Editing a nanobody against a Parasutterella RelE-family toxin

The target is the RelE-family toxin component of a Parasutterella toxin-antitoxin system, possibly just one domain: MPRYEIYFFSEDVRLGIEAMPLKIRARLKYLLDKMEVFGSDLGEPHTKTLTGYPGLFEVRAKAAGGNGRVFYCTKVGREIWLLHSIIKKTQKTPKGDLEIAYNRLKELKSGN

The starting nanobody, numbered sequentially rather than by an antibody scheme, is: QVQLVESGGGLVQAGGSLRLSCAASGYTSDISKYGWFRQAPGKEREGVAAMILSTGTLLYADSVKGRFTISRDKGKNTVYLQMDSLKPEDTATYYCAARLRGDKRSGFTHWGQGTQVTVSS

In silico complex, binder last:
Amino acid sequence: MPRYEIYFFSEDVRLGIEAMPLKIRARLKYLLDKMEVFGSDLGEPHTKTLTGYPGLFEVRAKAAGGNGRVFYCTKVGREIWLLHSIIKKTQKTPKGDLEIAYNRLKELKSGN
Amino acid sequence: QVQLVESGGGLVQAGGSLRLSCAASGYTSDISKYGWFRQAPGKEREGVAAMILSTGTLLYADSVKGRFTISRDKGKNTVYLQMDSLKPEDTATYYCAARLRGDKRSGFTHWGQGTQVTVSS
């Protein structure tokens, strides 16, 4: 059985993650490393599905300086595609960011 | 080019211990992560433990925490899995895996052939 592999939808996703505050980025790296070993569903509080957006997930990197979120989906069950990232300032994820991530999910699944 | 060879598997009674070895050869300086995985008959392959070389971070599956220890002998390019307090449910083929720095594919891309661990009651 193949291993879980992590992909960036585009360069802007990689750069957005690299621009996160250091402690948030370190926490996110740790969670992504866990996904590569144990699979895309680490369970709450680390990963969560998003109501109203079938197939869209988020991974949550809470640390000093804020709450980093990376939206992702799976493809062929083992490819983990990172679609969009934010630093969350409120409890509710902005609808605009959810729409960006979901449009990228649809684009990824329709073209491949 | 990296090659991985596991050894140290065998038959052991429940409560016993085994130490698996994974000898790495070739361009081993390119290795960025090591992982141990296992697969029991009729089950999907699952991650057991991993080592992230850049930070020294160690990862363990919940089912093996406190019983298994991943370690590395840098001078011998060898990674170990010390398995203590073994249970029948630990019976599986164990695989060593590596990720290479700079590999465009993510995840563990290089695999050994596996070594059998059988834990009898």
């Amino acid at each position: 059985m193949p291993r879980y592999e992590i992909y960036f939808f585009s360069e802007d996703v990689r750069l957005g993650i690299e621009a996160m505050p250091l402690k948030i980025r370190a926490r996110l790296k740790y969670l992504l490393d866990k996904m590569e070993v144990f699979g895309s569903d680490l369970g709450e509080p680390h990963t969560k599905t998003l109501t109203g957006y079938p197939g869209l997930f988020e991974v949550r990197a809470k640390a000093a300086g804020g709450n980093g979120r990376v939206f992702y989906c799976t493809k062929v069950g083992r490819e983990i595609w990172l679609l969009h990232s934010i630093i969350k300032k409120t409890q509710k994820t902005p609808k605009g960011d959810l729409e960006i991530a979901y449009n990228r999910l649809k684009e990824l699944k329709s073209g491949n | 080019q990296v090659q991985l060879v596991e050894s140290g598997g065998g038959l052991v009674q429940a409560g016993g211990s085994l130490r698996l070895s994974c000898a790495a050869s070739g361009y081993t300086s390119d290795i960025s992560k090591y992982g141990w995985f296992r697969q029991a008959p009729g089950k999907e392959r699952e991650g057991v433990a991993a080592m992230i070389l850049s930070t020294g971070t160690l990862l363990y599956a919940d089912s093996v925490k406190g019983r298994f220890t991943i370690s590395r002998d840098k001078g011998k390019n060898t990674v170990y899995l010390q398995m203590d307090s073994l249970k029948p449910e630990d019976t599986a083929t164990y695989y060593c895996a590596a990720r290479l720095r700079g590999d465009k594919r993510s995840g563990f891309t290089h695999w050994g052939q596996g070594t059998q661990v059988t834990v009898s009651s």

Every structure and outcome here comes from computation, not from measured binding.

The first trial, R99K+G107E, is expected to hurt badly. In the starting design, which remains the parent, CDR3 residue Arg99 grazes target Glu36, and the Gly107 backbone hydrogen-bonds to it. The variant has no reliable pose. Placing an acid beside Glu36 could cause repulsion, but the two edits cannot be separated.

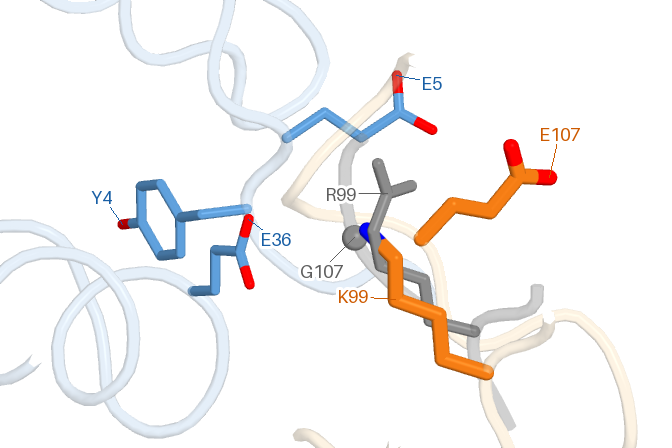
R99K+G107E near target Tyr4, Glu5 and Glu36, with old side chains gray, new ones orange and target residues blue. In every panel, a dashed line is a polar contact in that particular model; the text follows the consensus of the predictions, so the two can differ.

T57V+S106E brings a large predicted loss. The parent's Thr57, in CDR2, rests against target Tyr30, while Ser106, in CDR3, touches target Glu5 and Ile6 and hydrogen-bonds to the Ile6 backbone. No convincing complex emerges, perhaps because the new glutamate sits poorly near Glu5.

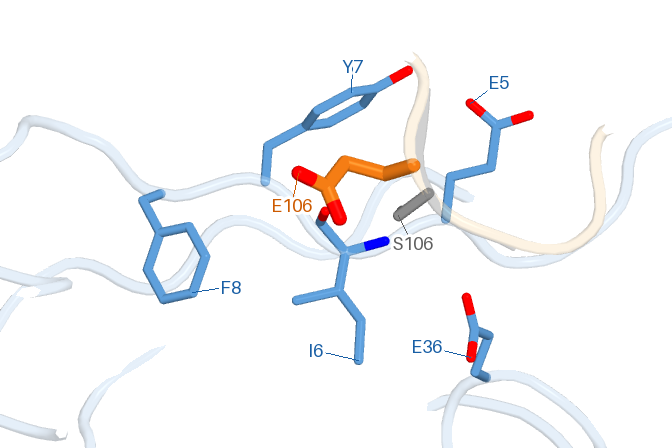
S106E with target Glu5, Ile6, Phe8 and Glu36.

R99Q is expected to enhance affinity. Like the arginine, Gln99 only brushes target Glu36, but binder Phe108 now packs against that residue and framework Arg45 meets target Met1. A shorter, neutral side chain may let CDR3 settle better. This variant becomes the parent.

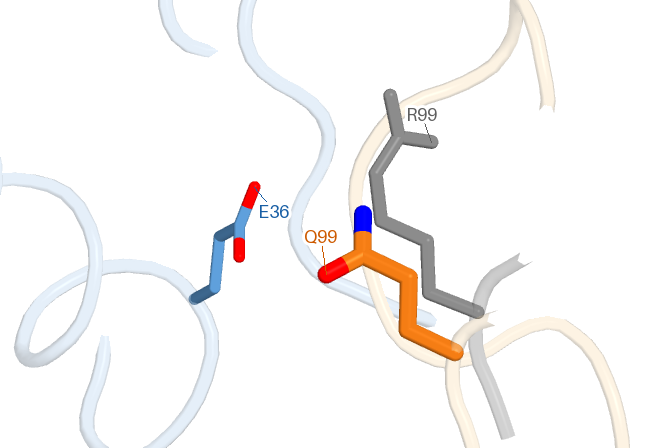
R99Q beside target Glu36.

For S106M, the predicted effect is strongly negative. The parent's Ser106 hydrogen-bonds to target Arg3 through its own backbone, and also bonds to the backbone of target Ile6. With methionine the pose is uncertain, suggesting that a greasy side chain suits this polar strand edge poorly.

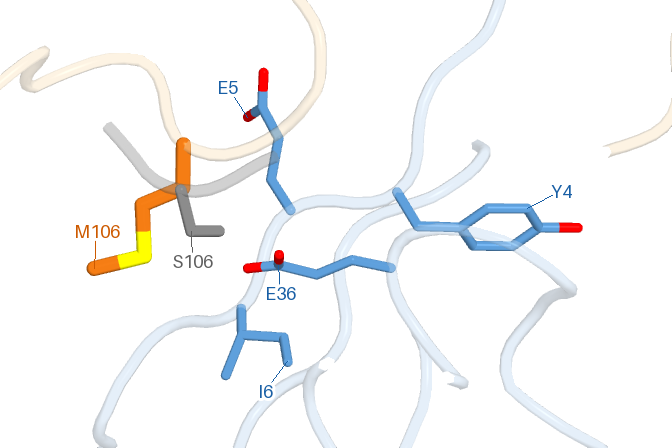
S106M with target Tyr4, Glu5, Ile6 and Glu36.

R105F is expected to reduce affinity sharply. Arg105, in CDR3, lies close to target Arg3, so removing its charge might seem useful, yet phenylalanine leaves no dependable pose. That repulsion does not explain the result, though nearby target Glu5 and Glu36 may favor a cation.

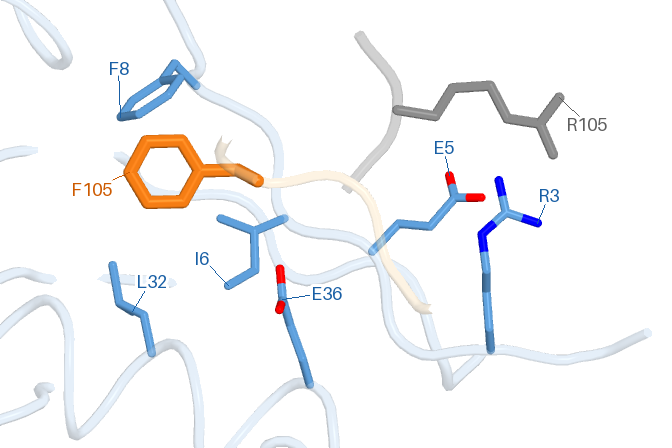
R105F laid onto the parent's pose, near target Arg3, Glu5, Ile6 and Glu36.

S54D+G102T gives a predicted gain and is carried forward. Neither position, in CDR2 and CDR3 respectively, touches the target consistently before or after, and binder Ser106 loses its packing on target Ile6. The contacts do not account for the gain, and neither edit can be credited alone.

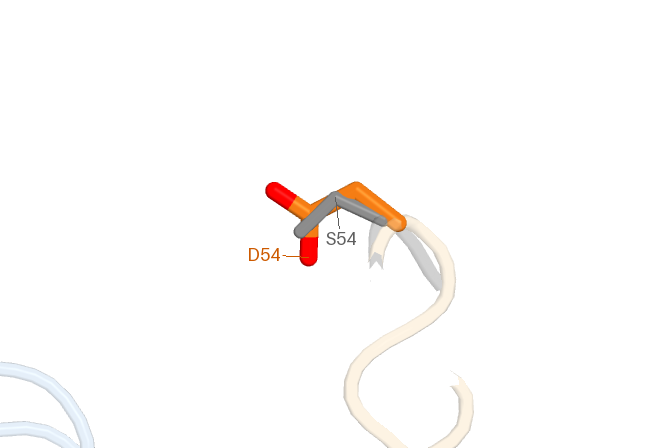
S54D, with no target residue close enough to draw.

I52K is expected to hurt considerably. Ile52, in CDR2, packs against target Asp33. Lysine could in principle pair with that acid, but no trustworthy pose results. It may give up useful packing while bringing positive charge too near target Lys29.

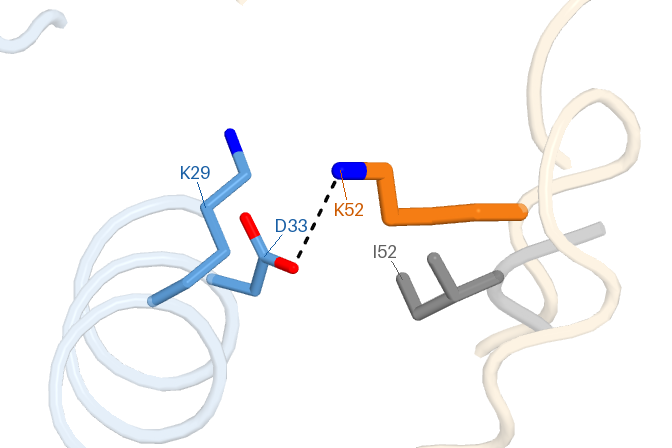
I52K with target Lys29 and Asp33.

With R101I, predicted affinity is essentially unchanged, and the parent stays. Neither residue at this CDR3 position makes lasting contact with the target. Target Lys29 gains a salt bridge with binder Asp54 and loses its closeness to binder Lys33, without a net benefit.

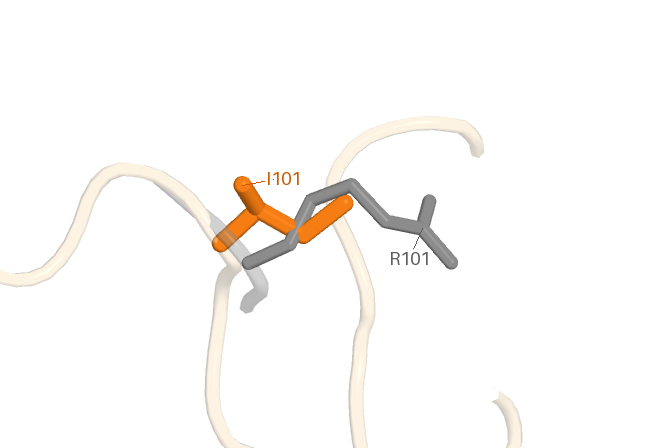
R101I, with no target residue near enough to show.

The predicted effect of T57V+S106G is a steep loss. Val57 packs on target Tyr30 as threonine did, but Gly106 lacks the serine's hydrogen bonds to target Glu36 and the Ile6 backbone. Binder Phe108 also leaves Glu36, although Gln99 gains a hydrogen bond there. Glycine may loosen the loop, but valine could share the blame.

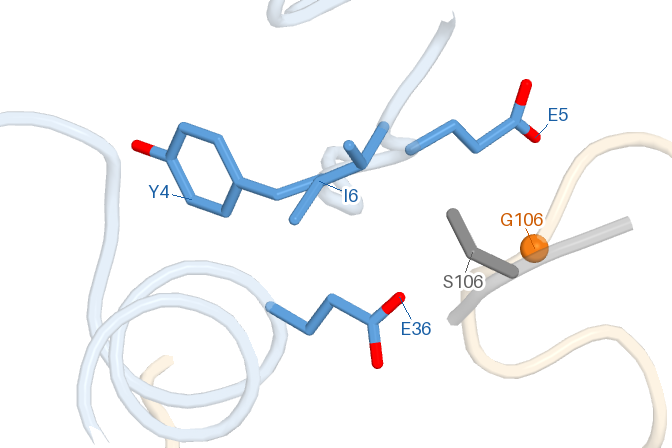
S106G near target Tyr4, Glu5, Ile6 and Glu36.

T109P is expected to make little difference and is not kept. Thr109, at the end of CDR3, has no stable target contact, and proline only skims target Arg3. This peripheral position seems to tolerate the rigid ring without profiting from it.

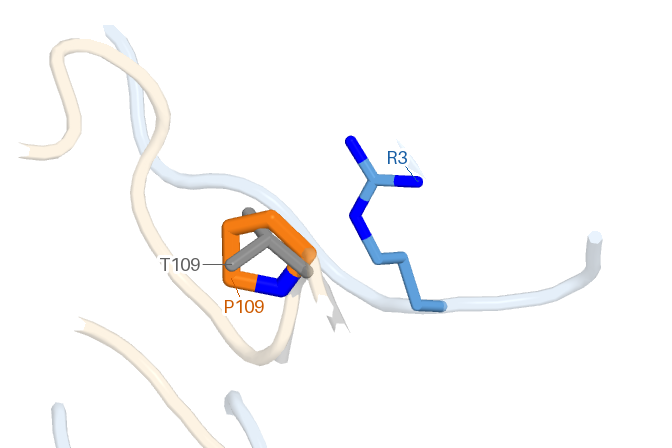
T109P beside target Arg3.

S29D+S106Q is expected to help, and becomes the parent. Binder position 29, in CDR1, has no steady contact either way. Gln106 trades the serine's bonds to target Ile6 and Glu36 for a backbone hydrogen bond to target Arg3. Binder Arg105 gives up a salt bridge with target Glu5 and pairs backbone to backbone with Ile6, while binder Gln99 bonds to Glu36 and Asp54 bridges to target Lys29. A better-seated CDR3 is plausible, though neither edit is isolated.

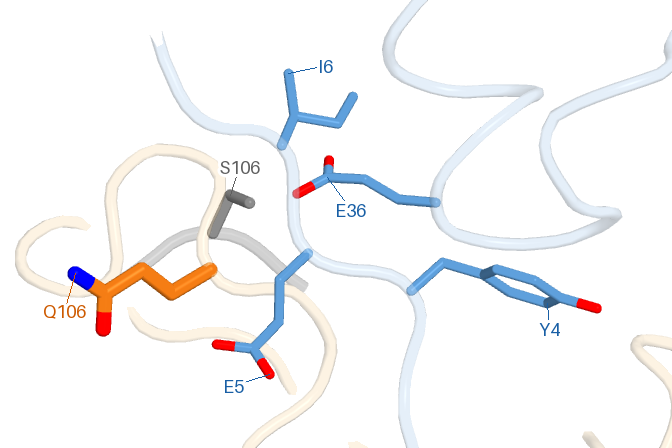
S106Q with target Tyr4, Glu5, Ile6 and Glu36.

K33H produces a large predicted loss. Lys33, in CDR1, forms salt bridges with target Asp33 and Glu36, whereas histidine barely reaches target Arg3 and Val37. The pose shifts, taking binder Phe37 and Ala50 off Val37 and breaking the Asp54 bridge to target Lys29. Shorter and mostly neutral, histidine probably cannot anchor the binder to the acidic helix face.

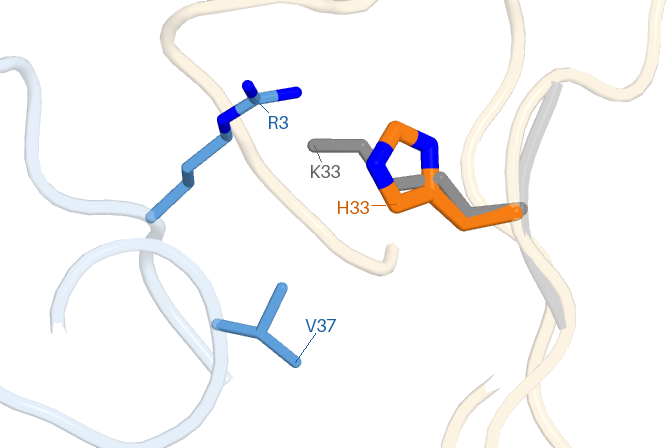
K33H near target Arg3 and Val37, with the parent laid onto the new pose.

G107R+T109P is expected to reduce affinity greatly. In this parent, the Gly107 backbone bonds to target Glu36 and Thr109 packs on target Arg3. The variant finds no credible pose. Since T109P was neutral in an earlier parent, suspicion falls on arginine crowding the space glycine leaves.

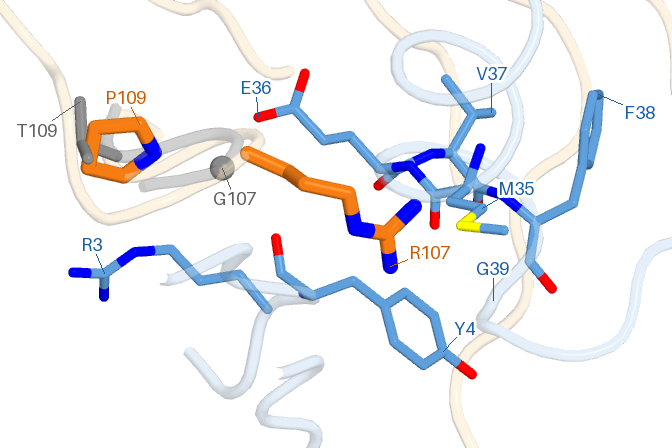
G107R+T109P laid onto the parent's pose, near target Arg3, Tyr4, Glu36 and Val37.

For Q99K, the predicted effect is heavily negative. Lysine turns the hydrogen bond with target Glu36 into a salt bridge, but binder Arg105 loses its backbone pairing and packing with target Ile6, and Asp54 parts from target Lys29. Glutamine has now beaten both arginine and lysine, suggesting that a long cation here disturbs the loop more than its charge repays.

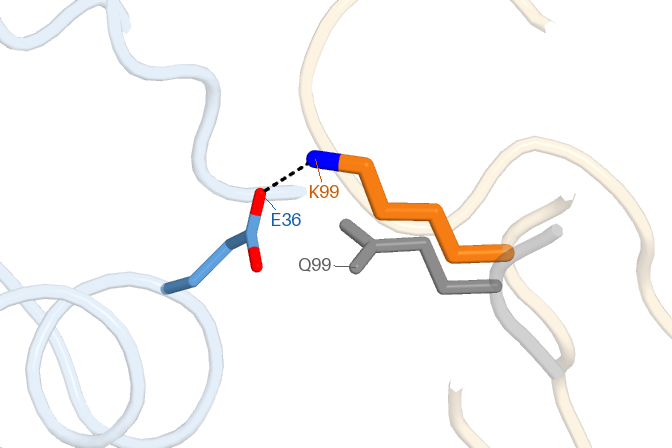
Q99K beside target Glu36.

G107K+F108W is expected to hurt severely. It replaces both the glycine bonded to target Glu36 and the phenylalanine packed against target Glu36 and Val37, and the pose becomes unreliable. Added bulk at either site could obstruct the close approach of CDR3.

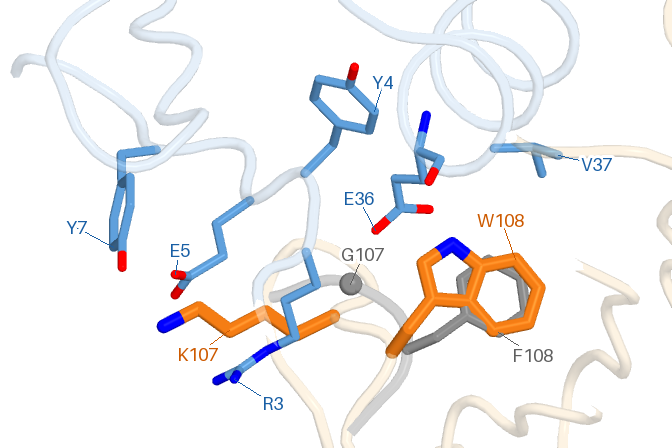
G107K+F108W laid onto the parent's pose, near target Arg3, Glu5, Glu36 and Val37.

Q106Y leads to a major predicted loss. Gln106 bonds to target Arg3 through its backbone, which tyrosine could also do, yet no well-defined complex forms. The rigid aromatic ring may not fit between the target's strand and helix.

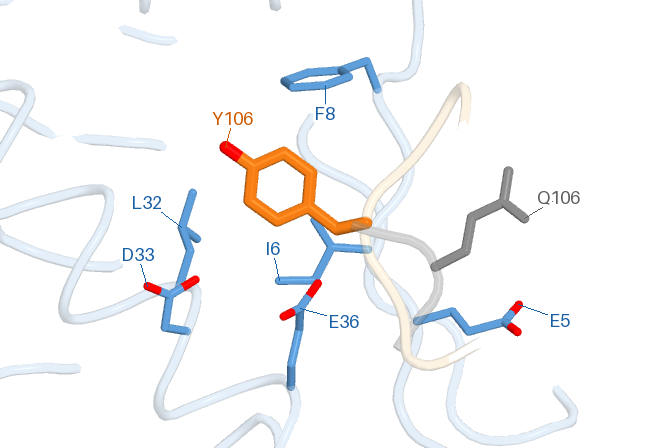
Q106Y among target Glu5, Ile6, Leu32 and Glu36.

K104P+Q106S is expected to reduce affinity. Proline drops the faint contact of CDR3 residue Lys104 with target Glu36. Ser106 keeps the Arg3 bond and regains the target's Ile6 backbone, but binder Arg105 loses its own pairing there and lies near target Arg3 and Glu5. The links from binder Gln99 to Glu36 and Asp54 to Lys29 also vanish, suggesting a return toward the earlier arrangement.

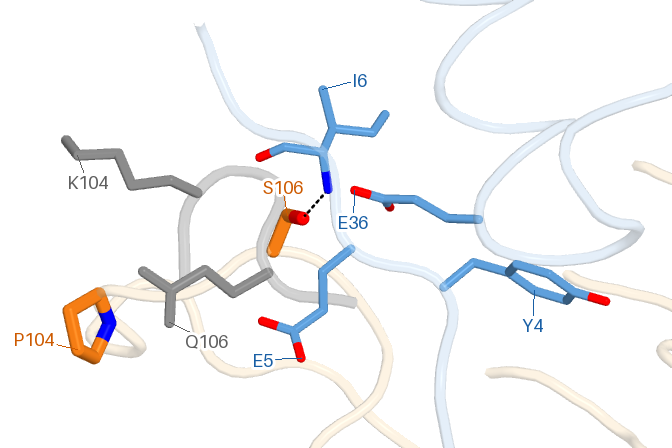
K104P+Q106S with target Tyr4, Glu5, Ile6 and Glu36.

R105K+F108L carries a large predicted loss. Besides its backbone pairing, the parent's Arg105 packs on target Ile6 and Leu32 and forms salt bridges with target Asp33 and Glu36, while Phe108 covers Glu36 and Val37. The replacements yield no secure pose. Lysine lacks arginine's broad hydrogen-bonding head and leucine offers less surface, so either could be responsible.

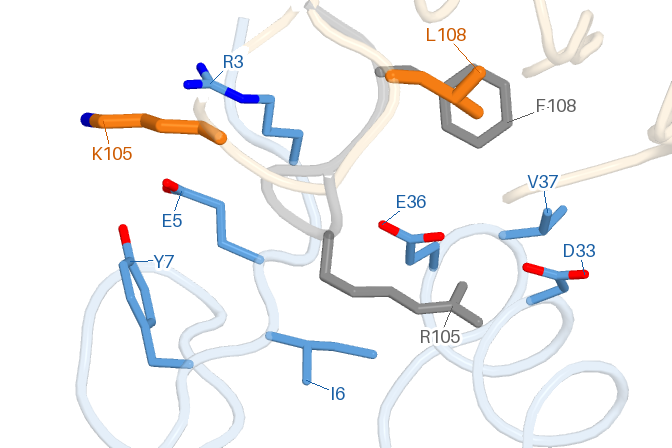
R105K+F108L laid onto the parent's pose, near target Ile6, Asp33, Glu36 and Val37.

The predicted effect of I52L+Q106S is negative. Leu52 still packs on target Asp33, though binder Leu59 no longer does. Ser106 again bonds to the target's Ile6 backbone, binder Arg105 nears target Arg3, and the Gln99 and Asp54 links disappear. That repeated pattern points toward the serine, although it is never restored alone.

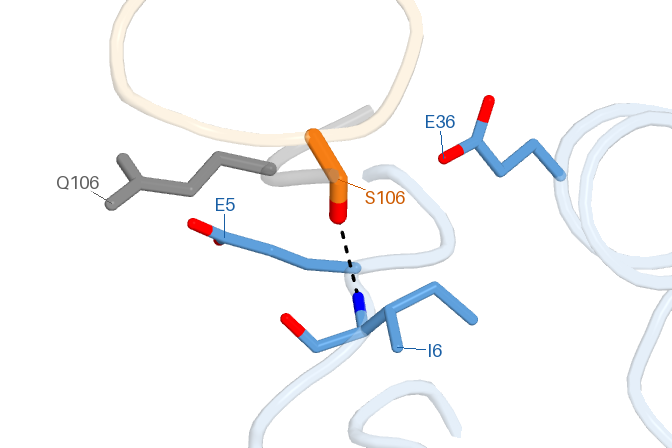
Q106S near target Glu5, Ile6 and Glu36.

The best design combines S29D+S54D+R99Q+G102T+S106Q, with a confidently modelled interface and a large predicted gain over the start: QVQLVESGGGLVQAGGSLRLSCAASGYTDDISKYGWFRQAPGKEREGVAAMILDTGTLLYADSVKGRFTISRDKGKNTVYLQMDSLKPEDTATYYCAAQLRTDKRQGFTHWGQGTQVTVSS

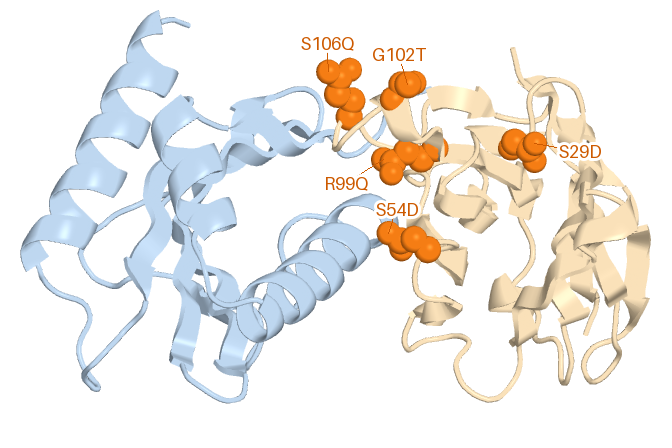
The final complex, with the target pale blue, the binder pale orange and changed side chains as orange spheres.

On the target's helix, the predictions favor binder Lys33 and Arg105 against acidic Asp33 and Glu36, neutral Gln99 bonding to Glu36, and acidic Asp54 opposite Lys29. Packing surrounds these charges: binder Phe37, Ala50 and Phe108 cover target Val37, Ile52 meets Asp33, and Thr57, Leu59 and Ala61 line the patch formed by Tyr30, Lys34 and Phe38.

Near the target's N-terminus, they favor CDR3 backbone bonds from Arg105 to Ile6 and from position 106 to Arg3, with polar, uncharged glutamine the apparent preference at 106. Glycine at binder position 107 seems to let the backbone reach Glu36, though its replacements all come with other edits. Framework residues add packing on target Met1 and a salt bridge with target Arg78.

The predictions argue against histidine at binder position 33, lysine at 52 or 99, phenylalanine at 105, and methionine or tyrosine at 106. Extra positive charge near the target's acids is no shortcut, since even a new salt bridge can accompany a predicted loss when CDR3 gives up its backbone pairing.